# Mutating an antibody Fv against a bacterial DUF5615 domain-containing protein

The target, a DUF5615 domain-containing protein: MKIKLDENMPAGLVKVLGNLGHDVVPVPDEGLGGRGDLEIWEAAQRVGRFLITQDLDFSDVYRYKPGTHNGIMVVRLRSPGRLALLEKVREIFQTEDTSKWRGSFIVLTDRKIRIRTPQAANAEN

The starting Fv, numbered sequentially along each chain: VH: QVQLLQSGAELVRPGASVTLSCKASGYTFTNLFMHWVKQTPVRGLDWIGAFFPLTDDSASNQKVKGRAILTADKSSSTAYMELRSLTSEDSAVYYCTRGLSGWSLDVWGTGTTVTVSS VL: DVLMTQTPLSLPVSLGGQASISCRSSQSLQDSDGDTYLEWYLQKPGQSPKLLIYKVSNRFSGVPDRFSGSGSGTDFTLKISRVETEDLGVYYCFQHWGDLATFGGGTKLEIK

Computed backbone of the complex, before any changes:
Amino acid sequence: MKIKLDENMPAGLVKVLGNLGHDVVPVPDEGLGGRGDLEIWEAAQRVGRFLITQDLDFSDVYRYKPGTHNGIMVVRLRSPGRLALLEKVREIFQTEDTSKWRGSFIVLTDRKIRIRTPQAANAEN
Amino acid sequence: QVQLLQSGAELVRPGASVTLSCKASGYTFTNLFMHWVKQTPVRGLDWIGAFFPLTDDSASNQKVKGRAILTADKSSSTAYMELRSLTSEDSAVYYCTRGLSGWSLDVWGTGTTVTVSS
Amino acid sequence: DVLMTQTPLSLPVSLGGQASISCRSSQSLQDSDGDTYLEWYLQKPGQSPKLLIYKVSNRFSGVPDRFSGSGSGTDFTLKISRVETEDLGVYYCFQHWGDLATFGGGTKLEIK
Repeated sequence: MKIKLDENMPAGLVKVLGNLGHDVVPVPDEGLGGRGDLEIWEAAQRVGRFLITQDLDFSDVYRYKPGTHNGIMVVRLRSPGRLALLEKVREIFQTEDTSKWRGSFIVLTDRKIRIRTPQAANAEN
Repeated sequence: QVQLLQSGAELVRPGASVTLSCKASGYTFTNLFMHWVKQTPVRGLDWIGAFFPLTDDSASNQKVKGRAILTADKSSSTAYMELRSLTSEDSAVYYCTRGLSGWSLDVWGTGTTVTVSS
Repeated sequence: DVLMTQTPLSLPVSLGGQASISCRSSQSLQDSDGDTYLEWYLQKPGQSPKLLIYKVSNRFSGVPDRFSGSGSGTDFTLKISRVETEDLGVYYCFQHWGDLATFGGGTKLEIK
């Protein structure tokens, strides 16, 4: 899967998710370091990348409707640290079927993952 | 068999530094966290820190922050801990141990005794 | 900064008897949507520590069913039924929270 990492994610996820076979690009490598949330979002969409972030400003599913974008995961751990984030995201990518994540809105917490797919969002209307 | 082979005993002076080594075998070294744990008779086990060989990320407790440097040589599957500015309070047995699922310390080294004496 | 307090410091038992070891954290290790990462280790004389229990109550591979863990929040207990000579040593609880971890002070299990 093609993935973009927001600045608030550990840079080590490039190696972790790359080891699992994903194409991962962090914000600094694309010259977007220090940019606002909208600019990071638009850059990820322009190149067709799934975005991973801790920024709660992305938490509004009505703004980021499934099926209108290339997918996003908002990570919300109760006690985030670099090692904790690396292990949790690795675990989820190893245990979940990521083939359904394109276009989805995903919230990852310590206990669970909540996935809103394009198909499920359409059914709610 | 998963094994962690630790370096031999160290005798060092106060104010000096020491580097302890931990050679891993029997698993993919870069896949799991490596931890370091201190042991004294009075205080028992004291967690020092963790290192992820794949990413070079580390964390350590506040007591040793800035004095403990955790590193690894991936080509030899060897983890290192450098302790700087040693005092008599650093005299202890030091274990390396790997973290299954990050933090479950399932395999331990045999320990390295460090003696800090004037 | 999570502190772990173990009691008792020393626990004399008869062979075949039961032992109960307490571990208390300075803050709740439970939150509303997370697992509790509380573990128990045994160090026998002259040996390295060994993992016994993970996530409060799960026995690690090869650990006999006479070992059981329980608890929640700030209070955790390790129970050992039918104590054998191979169970003697020092027991430690261990927790992690974010990128930091802490051992309890230890409980020495010994024969009366």

All structures and binding changes here are computed predictions, unconfirmed by measurement.

1. We begin with H:Ser101Gly + L:Ser32Tyr (H: and L: mark the heavy and light chains; target residues have no prefix). The serines, in CDR-H3 and CDR-L1, only graze Glu87 and Arg111, respectively. All told, this mutant is predicted to bind more strongly, and it becomes the current lead. L:Tyr32 lies against Arg76, Leu77 and Arg78 and makes a backbone hydrogen bond to Asp110, while L:Asp33 gains hydrogen bonds to the backbone of Asp110, Arg111 and Lys112. The ring may steady CDR-L1, but neither mutation is tested alone.

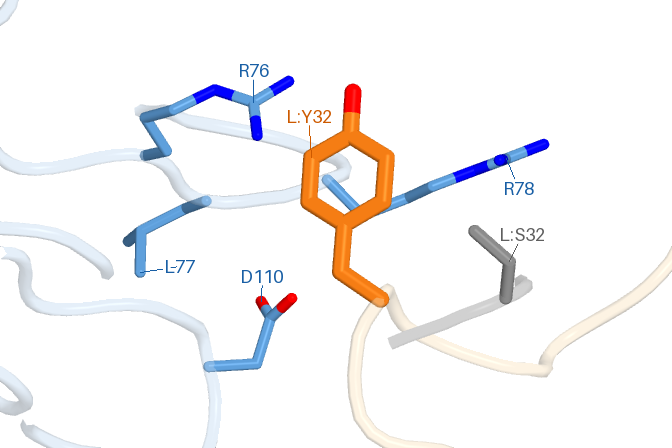
L:Ser32Tyr near Arg76, Leu77, Arg78 and Asp110, with the old binder laid onto the new pose (old side chain gray, new orange, target blue). Each close-up shows one of several predicted models, with close polar atoms joined by dashes; some don't hold up in repeat predictions, and the text doesn't count them.

2. Next comes H:Asn31Trp + H:Phe33Leu, in CDR-H1. The asparagine makes a backbone hydrogen bond to Arg90, and the phenylalanine rests on Leu83 and Glu87. Predicted binding strength is lower than for the current lead. H:Trp31 keeps the bond and adds packing against Val16, Asn19, Leu20 and Arg90, but H:Leu33 scarcely reaches Leu83. Losing the phenyl ring may cost more than the tryptophan brings.

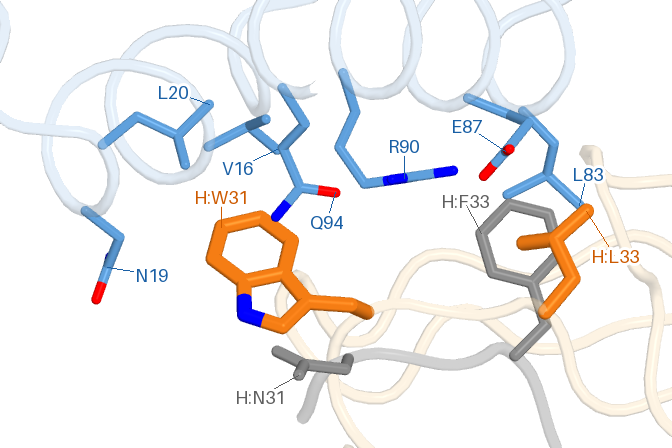
H:Asn31Trp + H:Phe33Leu with Val16, Asn19, Leu20, Leu83, Glu87 and Arg90.

3. H:Phe33Leu alone replaces the ring over Leu83 and Glu87. Following this mutation, the target is expected to be bound far worse than by the current lead. The leucine makes no lasting contact, suggesting that reaching this target helix takes the longer aromatic side chain.

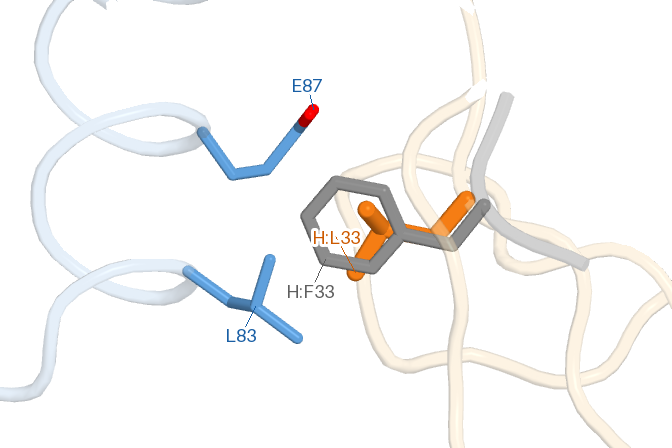
H:Phe33Leu beside Leu83 and Glu87.

4. H:Thr55Val swaps a hydroxyl for a methyl where CDR-H2 meets Gly12. Applied to this binder, it is predicted to be neutral, and it is not kept. The similarly shaped valine still touches Gly12, so the hydroxyl seems dispensable.

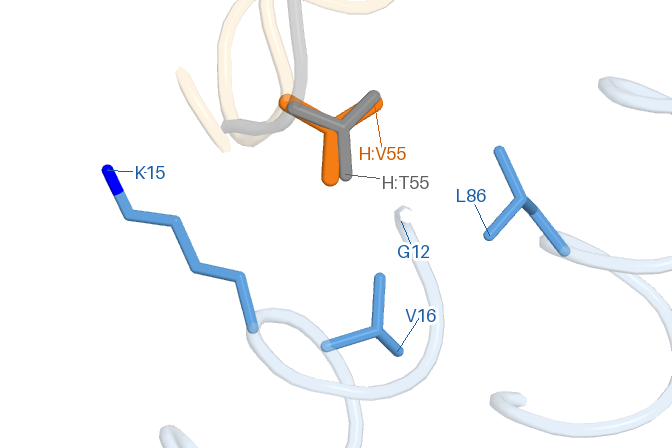
H:Thr55Val with Gly12, Lys15, Val16 and Leu86.

5. H:Leu54Phe + H:Asp57Phe puts two rings into CDR-H2. The leucine contacts Lys15 and Val16; the aspartate forms a salt bridge with Arg82 and leans on Leu86. Once both mutations are introduced, the Fv becomes a far weaker binder in the model and cannot be placed reliably. Crowding or the missing salt bridge could be responsible.

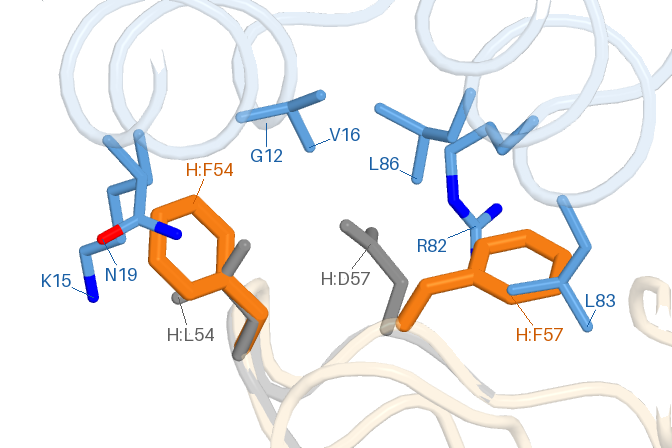
H:Leu54Phe + H:Asp57Phe laid onto the current lead's pose, with Lys15, Val16, Arg82 and Leu86.

6. H:Leu54Gly + L:Tyr32Pro changes the leucine on Lys15 and Val16 and the tyrosine on Arg76, Leu77 and Arg78. Summed up briefly, the prediction is far worse. No dependable pose emerges. Glycine removes a hydrophobic side chain and proline restricts the backbone, so either could unsettle its loop.

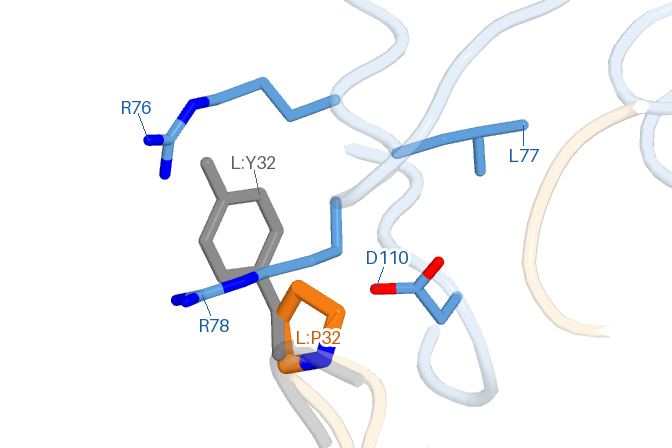
L:Tyr32Pro laid onto the current lead's pose, with Arg76, Leu77, Arg78 and Asp110.

7. L:Lys55Tyr alters a CDR-L2 lysine that has no stable target contact. All told, the mutant is predicted to bind more weakly than the current lead. The tyrosine finds no partner either, and L:Tyr32 and L:Asp33 lose their hydrogen bonds to Asp110. The effect may be indirect, through CDR-L1.

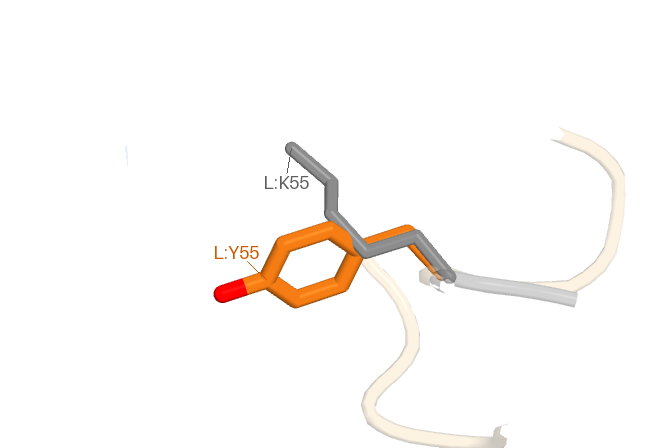
L:Lys55Tyr, with no target residue near enough to draw.

8. H:Asn31Trp alone replaces the asparagine whose backbone bonds to Arg90. Computed binding strength seems level with the current lead, which stays. The indole spreads over Val16, Asn19, Leu20 and Arg90, while a hydrogen bond to Asp110 is lost at L:Tyr32 and another gained at L:Tyr37. More contact need not mean better predicted binding.

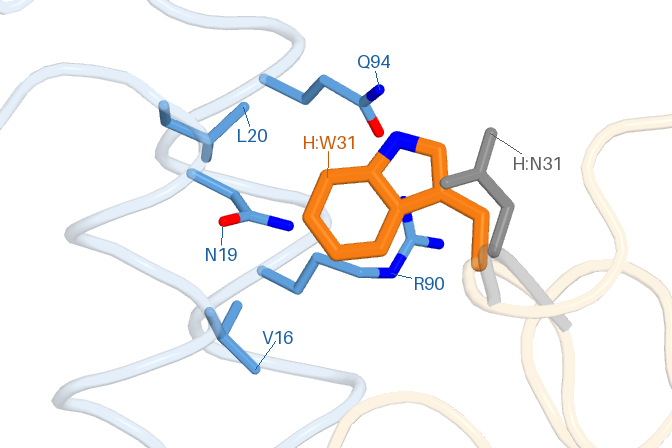
H:Asn31Trp with Val16, Asn19, Leu20, Arg90 and Gln94.

9. H:Ala50Phe enlarges a CDR-H2 alanine that just brushes Leu83. Following this mutation, the target is expected to be bound far worse than by the current lead. The complex has no trustworthy pose, plausibly because there is no room here for a ring.

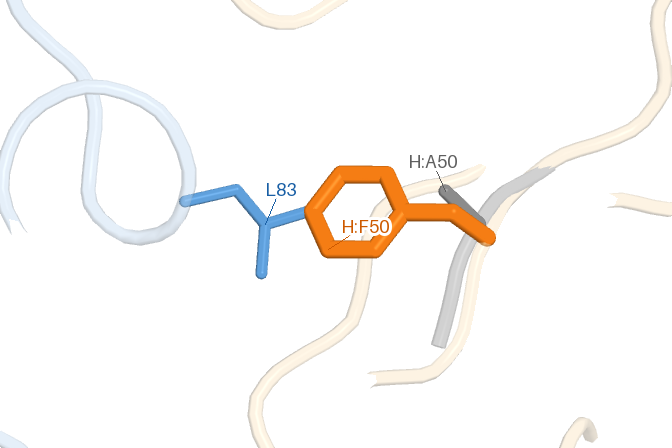
H:Ala50Phe laid onto the current lead's pose, beside Leu83.

10. H:Ala59Arg + L:Asp33Phe involves both chains. The CDR-H2 alanine hardly meets Leu83, whereas the CDR-L1 aspartate hydrogen-bonds to Thr109 and the backbone from Asp110 to Lys112. Applied to the current lead, the pair is predicted to be highly detrimental, leaving the pose uncertain. Phenylalanine's inability to make those side-chain bonds is a likely cause, though the bulky arginine may contribute.

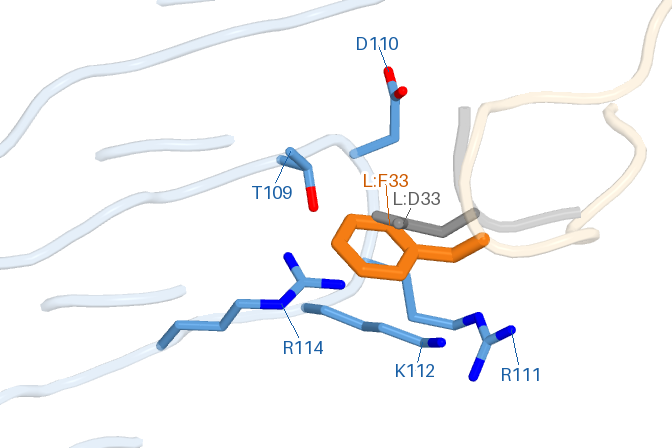
L:Asp33Phe laid onto the current lead's pose, with Thr109, Asp110, Arg111 and Lys112.

11. H:Asn31Trp + L:His96Arg changes the asparagine bonded to Arg90 and a CDR-L3 histidine without a steady target partner. Once both are introduced, the Fv becomes a tighter binder in the model and takes over as the current lead. L:Arg96 forms a salt bridge with Glu87, which also gains a backbone hydrogen bond from H:Gly102. H:Trp31 covers its earlier patch plus Gln94, while L:Tyr32 loses most of its contacts. Since tryptophan alone is neutral, the charge pair probably drives the gain, perhaps with the indole's help.

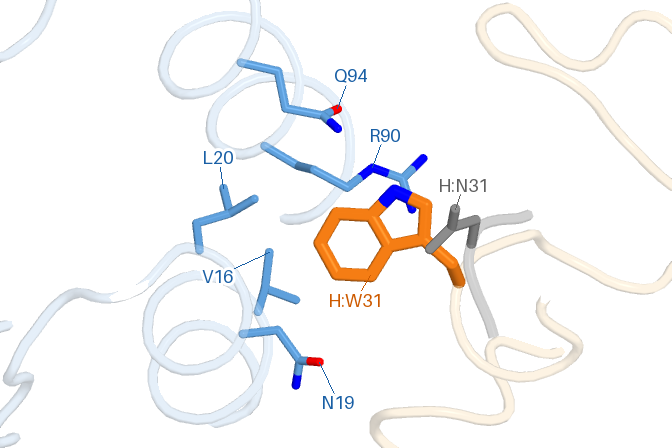
H:Asn31Trp among Val16, Asn19, Leu20, Arg90 and Gln94.

12. L:Gln30Leu replaces a CDR-L1 glutamine that skims Arg78. In a word, the prediction is neutral, and the current lead stands. L:Leu30 bonds to Arg78 through its backbone, so the side chain probably matters little.

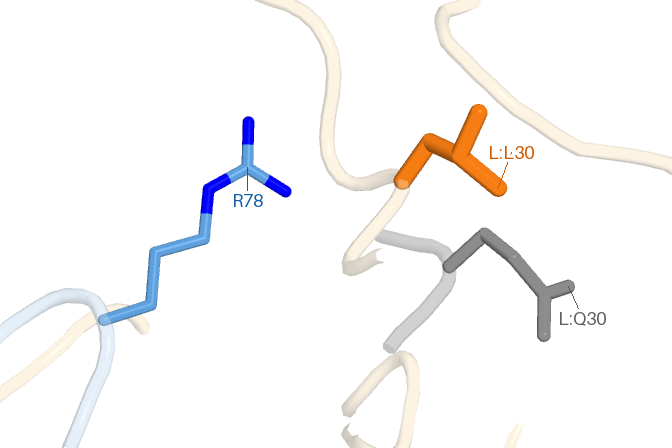
L:Gln30Leu beside Arg78.

13. L:Tyr32Leu exchanges a tyrosine that now only grazes Arg78 and Arg111. All told, the mutant is predicted to bind about as well as the current lead, and tyrosine stays. Leucine also only grazes Arg78; in this pose there seems to be little packing to lose.

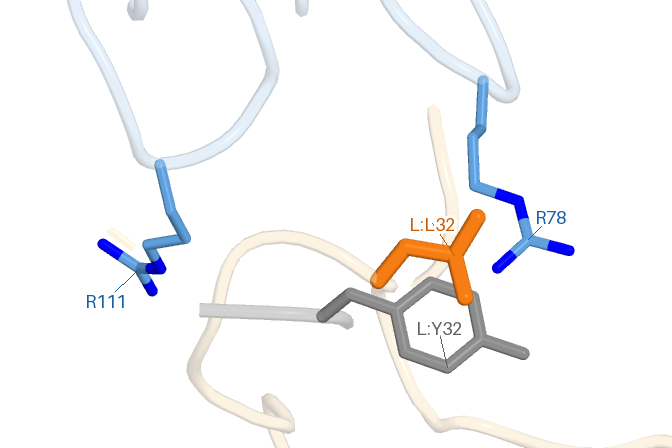
L:Tyr32Leu with Arg78 and Arg111.

14. H:Gly102Leu adds a side chain where the CDR-H3 backbone bonds to Glu87. Modelled binding strength seems level with the current lead, so glycine remains. Leucine preserves the bond and contacts Leu83 and Ala84, but H:Trp103 loses its hold on Leu83. One hydrophobic contact may simply replace another.

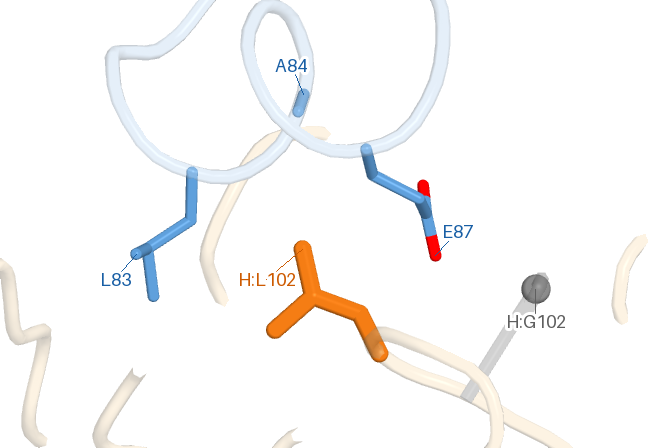
H:Gly102Leu with Leu83, Ala84 and Glu87, the old binder laid onto the new pose.

15. L:Lys55Tyr is applied to the current lead, where the lysine still lacks a stable contact. Following this mutation, the target is expected to be bound better, and the mutant becomes the current lead. L:Tyr55 now lies against Arg111, and L:Tyr32 recovers Arg76, Leu77 and its bond to Asp110, although H:Gly102 loses its bond to Glu87. Aromatic rings suit arginine's flat guanidinium group. The same mutation weakens predicted binding in mutant 7, so H:Asn31Trp + L:His96Arg may have brought Arg111 within reach.

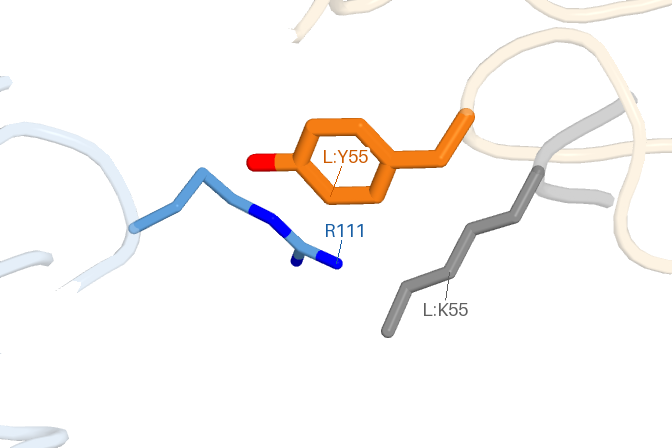
L:Lys55Tyr beside Arg111.

Mutant 15 is the best design overall, predicted to bind far better than the starting Fv through a confidently modelled interface. It carries H:Asn31Trp + H:Ser101Gly + L:Ser32Tyr + L:Lys55Tyr + L:His96Arg.

Its sequence: VH: QVQLLQSGAELVRPGASVTLSCKASGYTFTWLFMHWVKQTPVRGLDWIGAFFPLTDDSASNQKVKGRAILTADKSSSTAYMELRSLTSEDSAVYYCTRGLGGWSLDVWGTGTTVTVSS VL: DVLMTQTPLSLPVSLGGQASISCRSSQSLQDYDGDTYLEWYLQKPGQSPKLLIYYVSNRFSGVPDRFSGSGSGTDFTLKISRVETEDLGVYYCFQRWGDLATFGGGTKLEIK

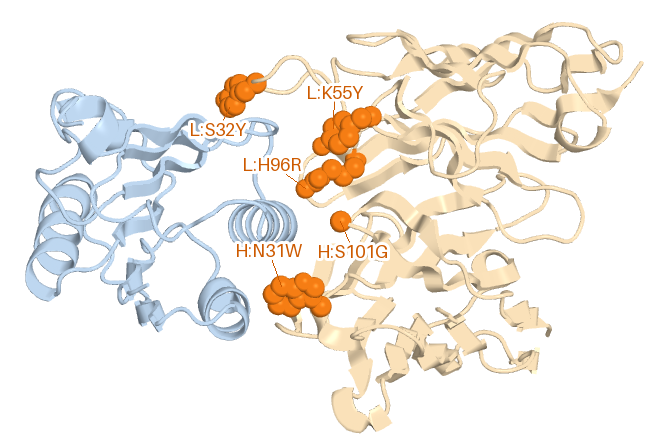
The whole final complex, target pale blue and binder pale orange, with side chains that differ from the start as orange spheres.

On the target's helices, the predictions favor aromatic and hydrophobic side chains alongside matched charges. The clearest case is the ring of H:Phe33 over Leu83 and Glu87, joined there by H:Trp103, while H:Trp31, H:Phe52 and H:Leu54 surround Val16. Positive L:Arg96 pairs with Glu87, and negative H:Asp57 with Arg82.

Elsewhere, they favor small hydrogen-bond acceptors facing the target's backbone: L:Asp33 at Asp110 to Lys112, and L:Asp99 at Arg82 to Ala84. They also favor rings against the loop arginines, with L:Tyr32 and L:Trp97 on Arg78 and L:Tyr55 on Arg111, although the value of both tyrosines appears to depend on the surrounding sequence.

The predictions argue against shortening H:Phe33 to leucine or putting a ring at H:Ala50. Less certainly, because the mutations come in pairs, they discourage replacing H:Leu54, H:Asp57 or L:Asp33, and introducing L:Pro32 or H:Arg59. Extra hydrophobicity at H:Thr55, H:Gly102 or L:Gln30 brings no predicted gain.